The target was a bacterial PadR family transcriptional regulator: MAAVESDRLYGTLNLLVLQTLEQGRRHGLAILREIEAAATSLKIEEGALYPALHRLERDGCLEGEWGLSESRRRAKFYRLTDRGRQRLRGEVESWVDHTRAVAAVLGLELELAAGVSA

The starting binder was a nanobody, numbered sequentially along its chain: QVQLVESGGGMVQPGGSLRLSCAASGFTLSSYNPSWVRRAPGKGPEWVSTIIRSDNSISYADSVKGRFTISRDNAKNTLYLQMNSLKPEDTALYYCTADDNPYDFPDDDGDEYWGQGTQVTVSS

A model of the two together, with the target as the first chain:
Amino acid sequence: MAAVESDRLYGTLNLLVLQTLEQGRRHGLAILREIEAAATSLKIEEGALYPALHRLERDGCLEGEWGLSESRRRAKFYRLTDRGRQRLRGEVESWVDHTRAVAAVLGLELELAAGVSA
Amino acid sequence: QVQLVESGGGMVQPGGSLRLSCAASGFTLSSYNPSWVRRAPGKGPEWVSTIIRSDNSISYADSVKGRFTISRDNAKNTLYLQMNSLKPEDTALYYCTADDNPYDFPDDDGDEYWGQGTQVTVSS
Repeated sequence: MAAVESDRLYGTLNLLVLQTLEQGRRHGLAILREIEAAATSLKIEEGALYPALHRLERDGCLEGEWGLSESRRRAKFYRLTDRGRQRLRGEVESWVDHTRAVAAVLGLELELAAGVSA
Repeated sequence: QVQLVESGGGMVQPGGSLRLSCAASGFTLSSYNPSWVRRAPGKGPEWVSTIIRSDNSISYADSVKGRFTISRDNAKNTLYLQMNSLKPEDTALYYCTADDNPYDFPDDDGDEYWGQGTQVTVSS
């Protein structure tokens, strides 16, 4: 049903945000643009991204710092904490396990290169 | 016409105080996120402080916390920066800015206004 897909997407957003920030600190618009560039089939609304960033920051997974972007616009920059890196590893492992379980029920053969499964 | 006009800059000795003002015209300041940004000689711009329009929360750069206070008078459509315990490192051109971004990140399509700046010089 559409509600399951919507819940699935929002559950995946944290994973995508954390993965993007693994490579360095970014402001929110940069995070959004990098996710959409990496997965052109995804469209992420700013209204979904901001609550996800706020929740991850509240949970101690991100740290925020105000500053100016490259275009001299006010921006809040986010970086991963050690807790955030641990969260990312767990989220990747959970996603791989979930995907393999669904594939097994569907009779699909999937090959995933998940570092956490080694 | 939209305009931000800063005033209140000047020369002051270390440990002194100044109050900067920024008069906004052509728009309602409380509908925006007003900020102070400064540019020291030979350095890039540095964000100083912001009032977030959605919840009126206030944030400061670590370098000015405890010494600077941002405030707004909606009736006068004016932003202020009270600067106490001034240091030579605070010497800069201080800009008033305002953006209408509803979130914590830049909006390429949103409004952003800048004043021309007011000079603050802290020296013996």

Every structure and binding outcome here was predicted, and none was measured.

Following P106T and G110D in CDR3, the binder was predicted to bind about as strongly as before. Its P106 had rested against target H27, R73 and A75, and threonine kept only R73, although the binder's F105 picked up A75. Position 110 merely grazed target R73 as either glycine or aspartate. The proline's extra contacts thus seemed dispensable, and the starting design remained the incumbent.

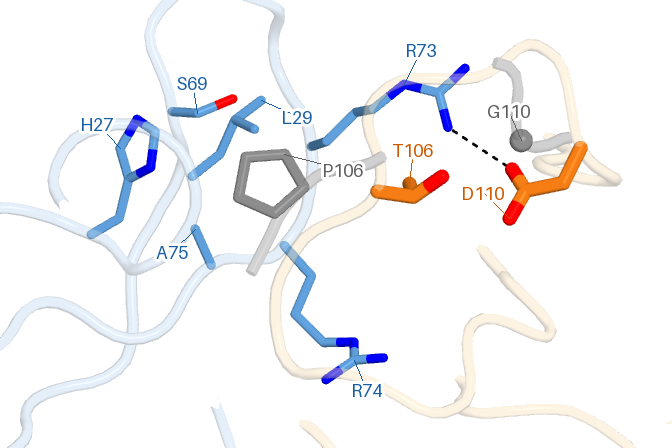
P106T and G110D, with old side chains in gray, new ones in orange, and target residues including H27, R73 and A75 in blue. Here and below, any dashes link polar atoms that lie close in one sampled model; the text goes by what most predictions agree on, which may be fewer bonds.

In the D104Y and F105M variant, predicted recognition of the target was poorer than in the incumbent. In CDR3, D104 had lain against target Y50 and W66, paired backbones with K76 and hydrogen-bonded to Y78, while F105 had covered target G28, L29 and E46. The variant could not be placed reliably. Tyrosine may have crowded the aspartate's site, or flexible methionine may have been a poor substitute for a flat ring.

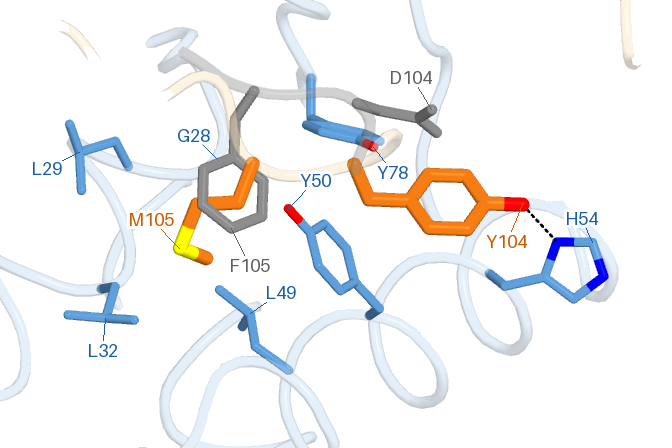
D104Y and F105M, with target residues including G28, L29, Y50 and Y78.

The modelled effect of D107S on binding, judged against the incumbent, was roughly neutral. This CDR3 residue made a backbone hydrogen bond to target R73 as either aspartate or serine, which suggested that its negative charge contributed little. The mutation was not kept.

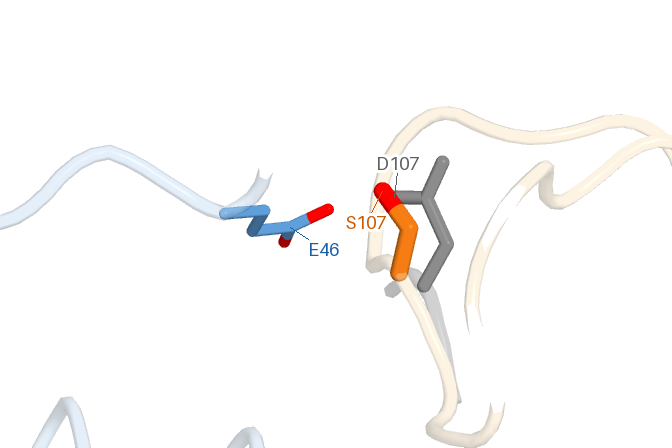
D107S, with target E46.

Prediction placed T50Y with P106L below the incumbent. T50 in CDR2 had touched target R74, and P106 had sat against target H27, R73 and A75, but no dependable pose emerged for their replacements. Since threonine had been tolerated at 106, loss of proline alone was an unlikely cause. The added bulk of either tyrosine or leucine was more plausible.

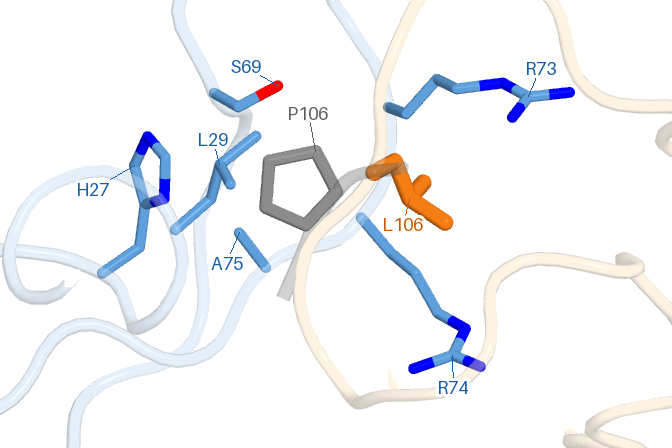
P106L, with target residues including H27, R73 and A75.

With N33L and D99N, the binder was expected to bind less tightly. Both original residues had met target R74, N33 from CDR1 by packing and D99 from CDR3 through a salt bridge. The variant's position on the target was uncertain. Asparagine resembles aspartate in shape but lacks its charge, so a lost salt bridge was a reasonable explanation, though the leucine may have contributed.

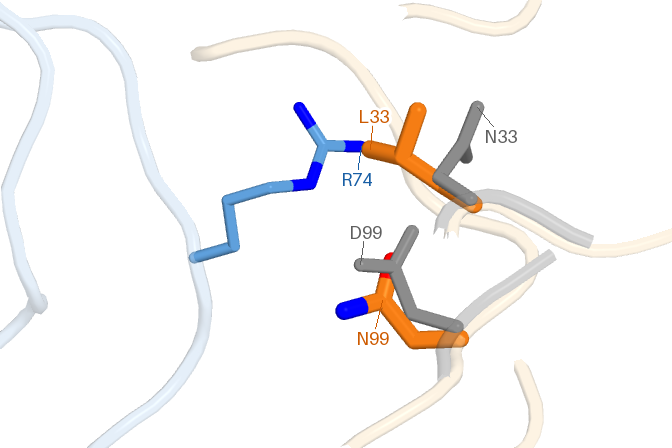
N33L and D99N laid onto the incumbent's pose, with target R74.

In the modelled complex, F105W with E112H was an affinity-enhancing change. The larger tryptophan kept phenylalanine's contacts with target G28, L29 and E46 and reached further to L49, Y50 and L53, a largely hydrophobic stretch of helix suited to an indole ring. Later in CDR3, E112 had simply leaned on target R73, whereas histidine also hydrogen-bonded to it and to the R72 backbone. Target R74 gained packing from binder I52 and backbone hydrogen bonds from binder N101 and Y103. Neither mutation could be credited alone, and both entered the new incumbent.

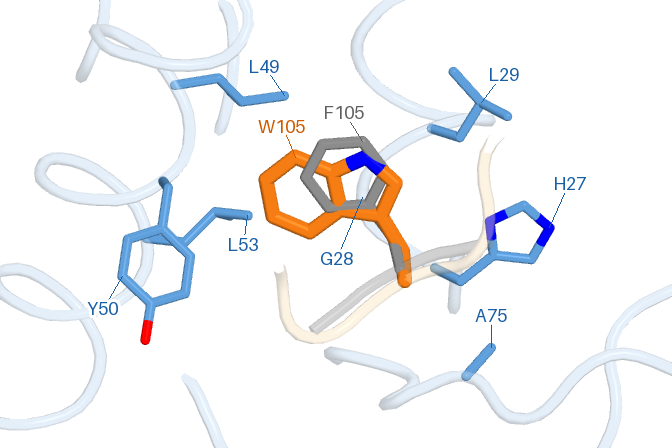
F105W, with target residues including L29, L49, Y50 and L53.

Following D111W in CDR3, the binder was predicted to bind far more weakly. D111 had only brushed target R73, and the variant yielded no trustworthy complex, so the contacts did not explain a loss this large. A bulky aromatic residue may have disturbed the shape of the loop.

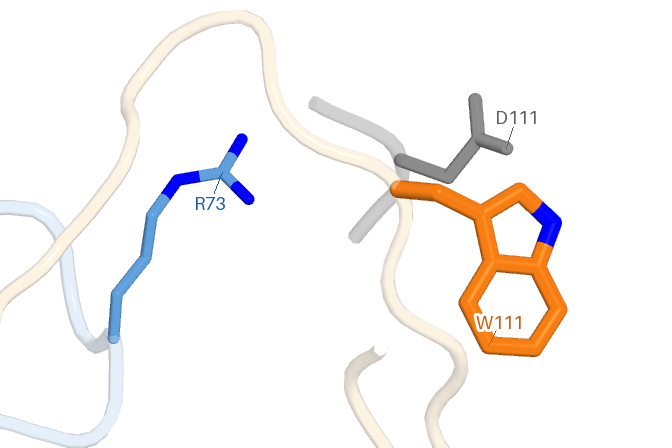
D111W, with target R73.

In the N33V and D107L variant, computed recognition was poorer than in the incumbent. Valine still met target R74, as asparagine had. Leucine, however, lost the backbone hydrogen bond to target R73 and only skimmed that residue and E46, while binder I52 came away from target R74. Serine had preserved the bond, so a hydrophobic side chain at 107 may have shifted the loop, although a cost from valine could not be excluded.

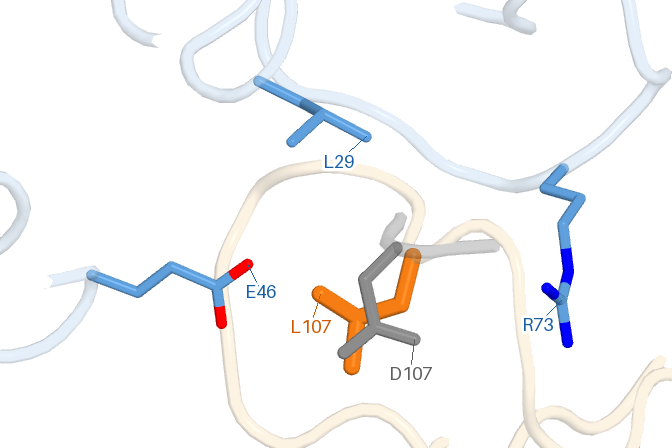
D107L, with target L29, E46 and R73.

The predicted effect of W105E with D108Q was a reduction in binding relative to the incumbent. Glutamate at 105 found hydrogen bonds to target H27 and the backbone of G28 and L29, but gave up the packing against E46, L49, Y50 and L53. Neutral glutamine at 108, also in CDR3, lost the salt bridge to target R33 and scarcely reached R73. The new polar contacts apparently did not make up for the lost packing and charge pairing.

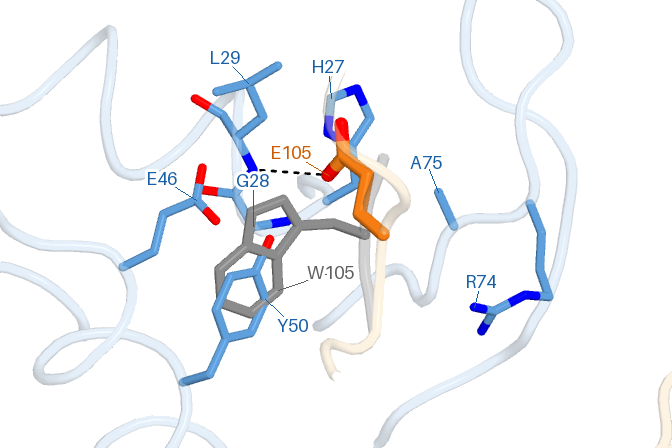
W105E, with target residues including H27, G28 and L29.

Y103H with W105L fell far below the incumbent in the predictions. Y103 in CDR3 had lain against target E46 and Y50 and made a backbone hydrogen bond to R74, and W105 had spanned the patch from target G28 to L53. No reliable binding geometry was found for the variant. Shrinking both aromatic residues at once probably removed too much of the surface facing the target's helices.

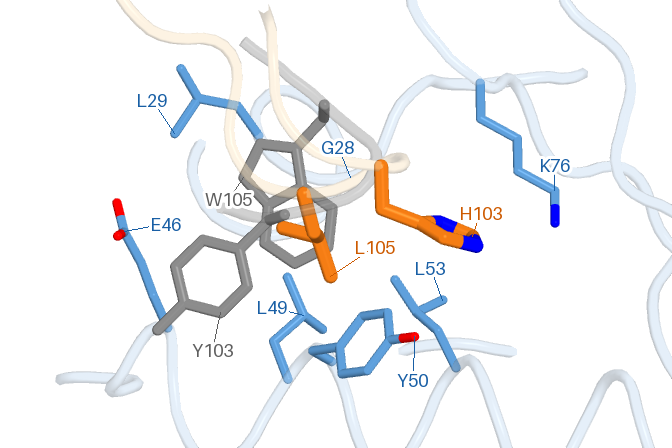
Y103H and W105L, with target residues including E46, L49, Y50 and L53.

With W105F and D108E, the binder was expected to bind about as tightly as the incumbent. The restored phenylalanine made only glancing contacts, including target L29, E46 and Y50. Glutamate at 108 left target R33 for a hydrogen bond to S71 and a backbone hydrogen bond to R73, and binder S59 lost its hold on target W66. The new bonds may have offset the losses, or tryptophan may have mattered less than its contacts implied once H112 was present. The incumbent was retained.

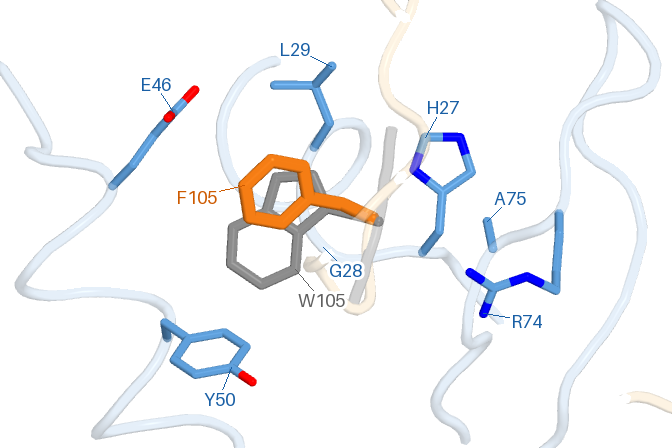
W105F, with target residues including L29, E46 and Y50.

N101S in CDR3 was computed to be an affinity-enhancing change. Asparagine had made a backbone hydrogen bond to target R74, which serine hardly touched. Binder W105 gained a hydrogen bond to target E46, while other contacts disappeared, including the bond from binder D104 to target Y78. These exchanges did not clearly account for the gain, though a smaller side chain may have let the loop settle differently. S101 was carried forward.

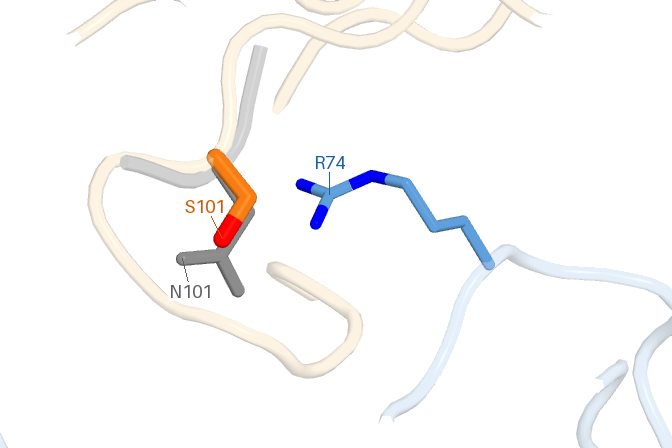
N101S, with target R74.

Following D99Q, the binder was predicted to bind far more weakly than the incumbent. Glutamine removed the charge that had paired with target R74 and lengthened the side chain, and the complex could no longer be modelled with confidence. As a lone mutation, it was the clearest evidence that D99 mattered, probably through its salt bridge.

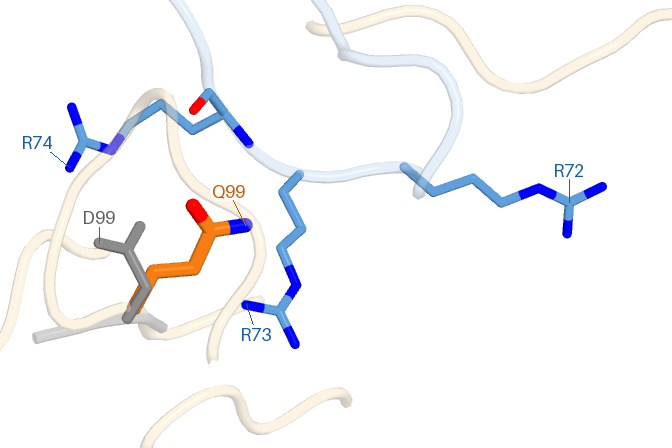
D99Q laid onto the incumbent's pose, with target R72, R73 and R74.

In the D99E and S101G variant, predicted recognition was far poorer than in the incumbent. D99's salt bridge and S101's faint contact had both involved target R74, and the variant gave no credible pose for comparison. Keeping the negative charge was not enough here. Glutamate may have been too long for the site, or glycine may have made the loop too flexible.

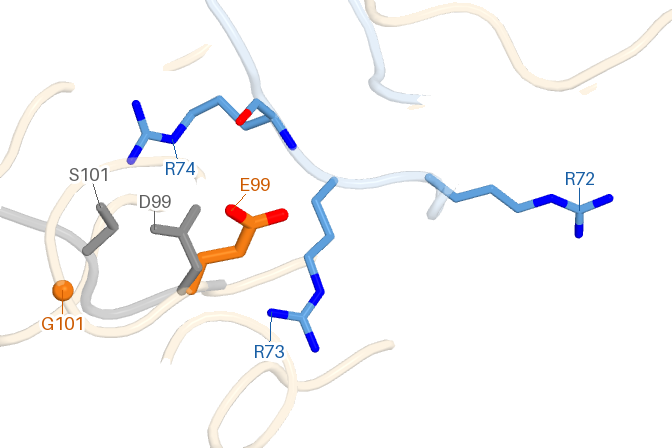
D99E and S101G laid onto the incumbent's pose, with target R72, R73 and R74.

The modelled effect of I52M with D108E, judged against the incumbent, was an improvement in binding. In CDR2, isoleucine had touched target W66, and the longer methionine reached R74 as well. Glutamate at 108 this time kept the salt bridge to target R33 and added packing against L29 and R33. Binder D104 regained its hydrogen bond to target Y78 while losing one to H54. Extra reach may have helped at either position, and both mutations were kept.

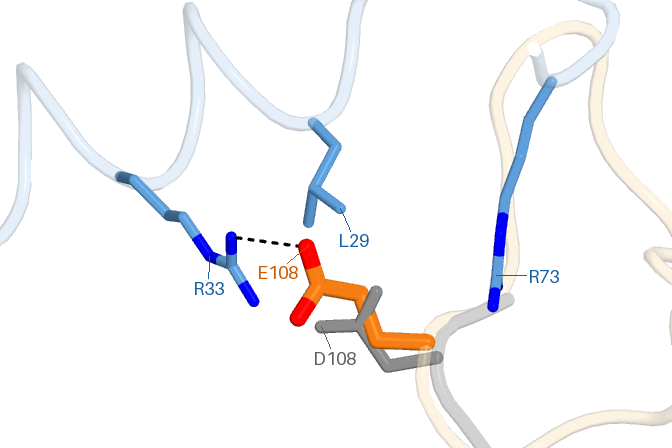
D108E, with target L29, R33 and R73.

The best design carried I52M, N101S, F105W, D108E and E112H, had a confidently modelled interface, and was predicted to bind far better than the starting nanobody: QVQLVESGGGMVQPGGSLRLSCAASGFTLSSYNPSWVRRAPGKGPEWVSTIMRSDNSISYADSVKGRFTISRDNAKNTLYLQMNSLKPEDTALYYCTADDSPYDWPDEDGDHYWGQGTQVTVSS

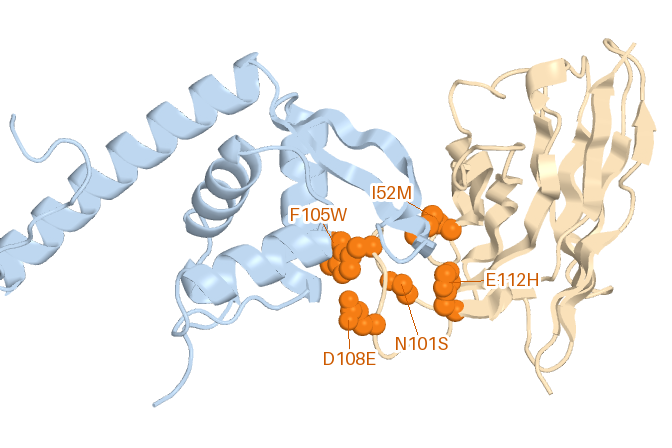
The whole final complex, with the target in pale blue, the binder in pale orange, and side chains that differ from the start as orange spheres.

Overall, the predictions favored a binder whose CDR3 engaged both the target's arginine-rich strand and its helices. On the strand side, they favored aspartate at binder position 99, paired with target R74, and serine over asparagine at 101. On the helical side, they favored keeping binder Y103 and D104, an aromatic ring at 105, where tryptophan packed most broadly, and an acidic residue at 108 within reach of target R33. Binder H112 beside target R73, and binder M52 across target W66 and R74, belonged to improved variants, but neither was tried alone. The binder's framework residues V37, P45 and W47 provided hydrophobic packing around target L68 and were never varied.

Small polar residues were tolerated at binder positions 106 and 107. The predictions disfavored every variant that replaced D99, put a nonaromatic residue at 105, or introduced hydrophobic bulk at 50, 104, 106, 107 or 111. Of these warnings, only those against D99Q and D111W rested on single mutations, and D111W showed that a residue with almost no target contact could still be costly to change.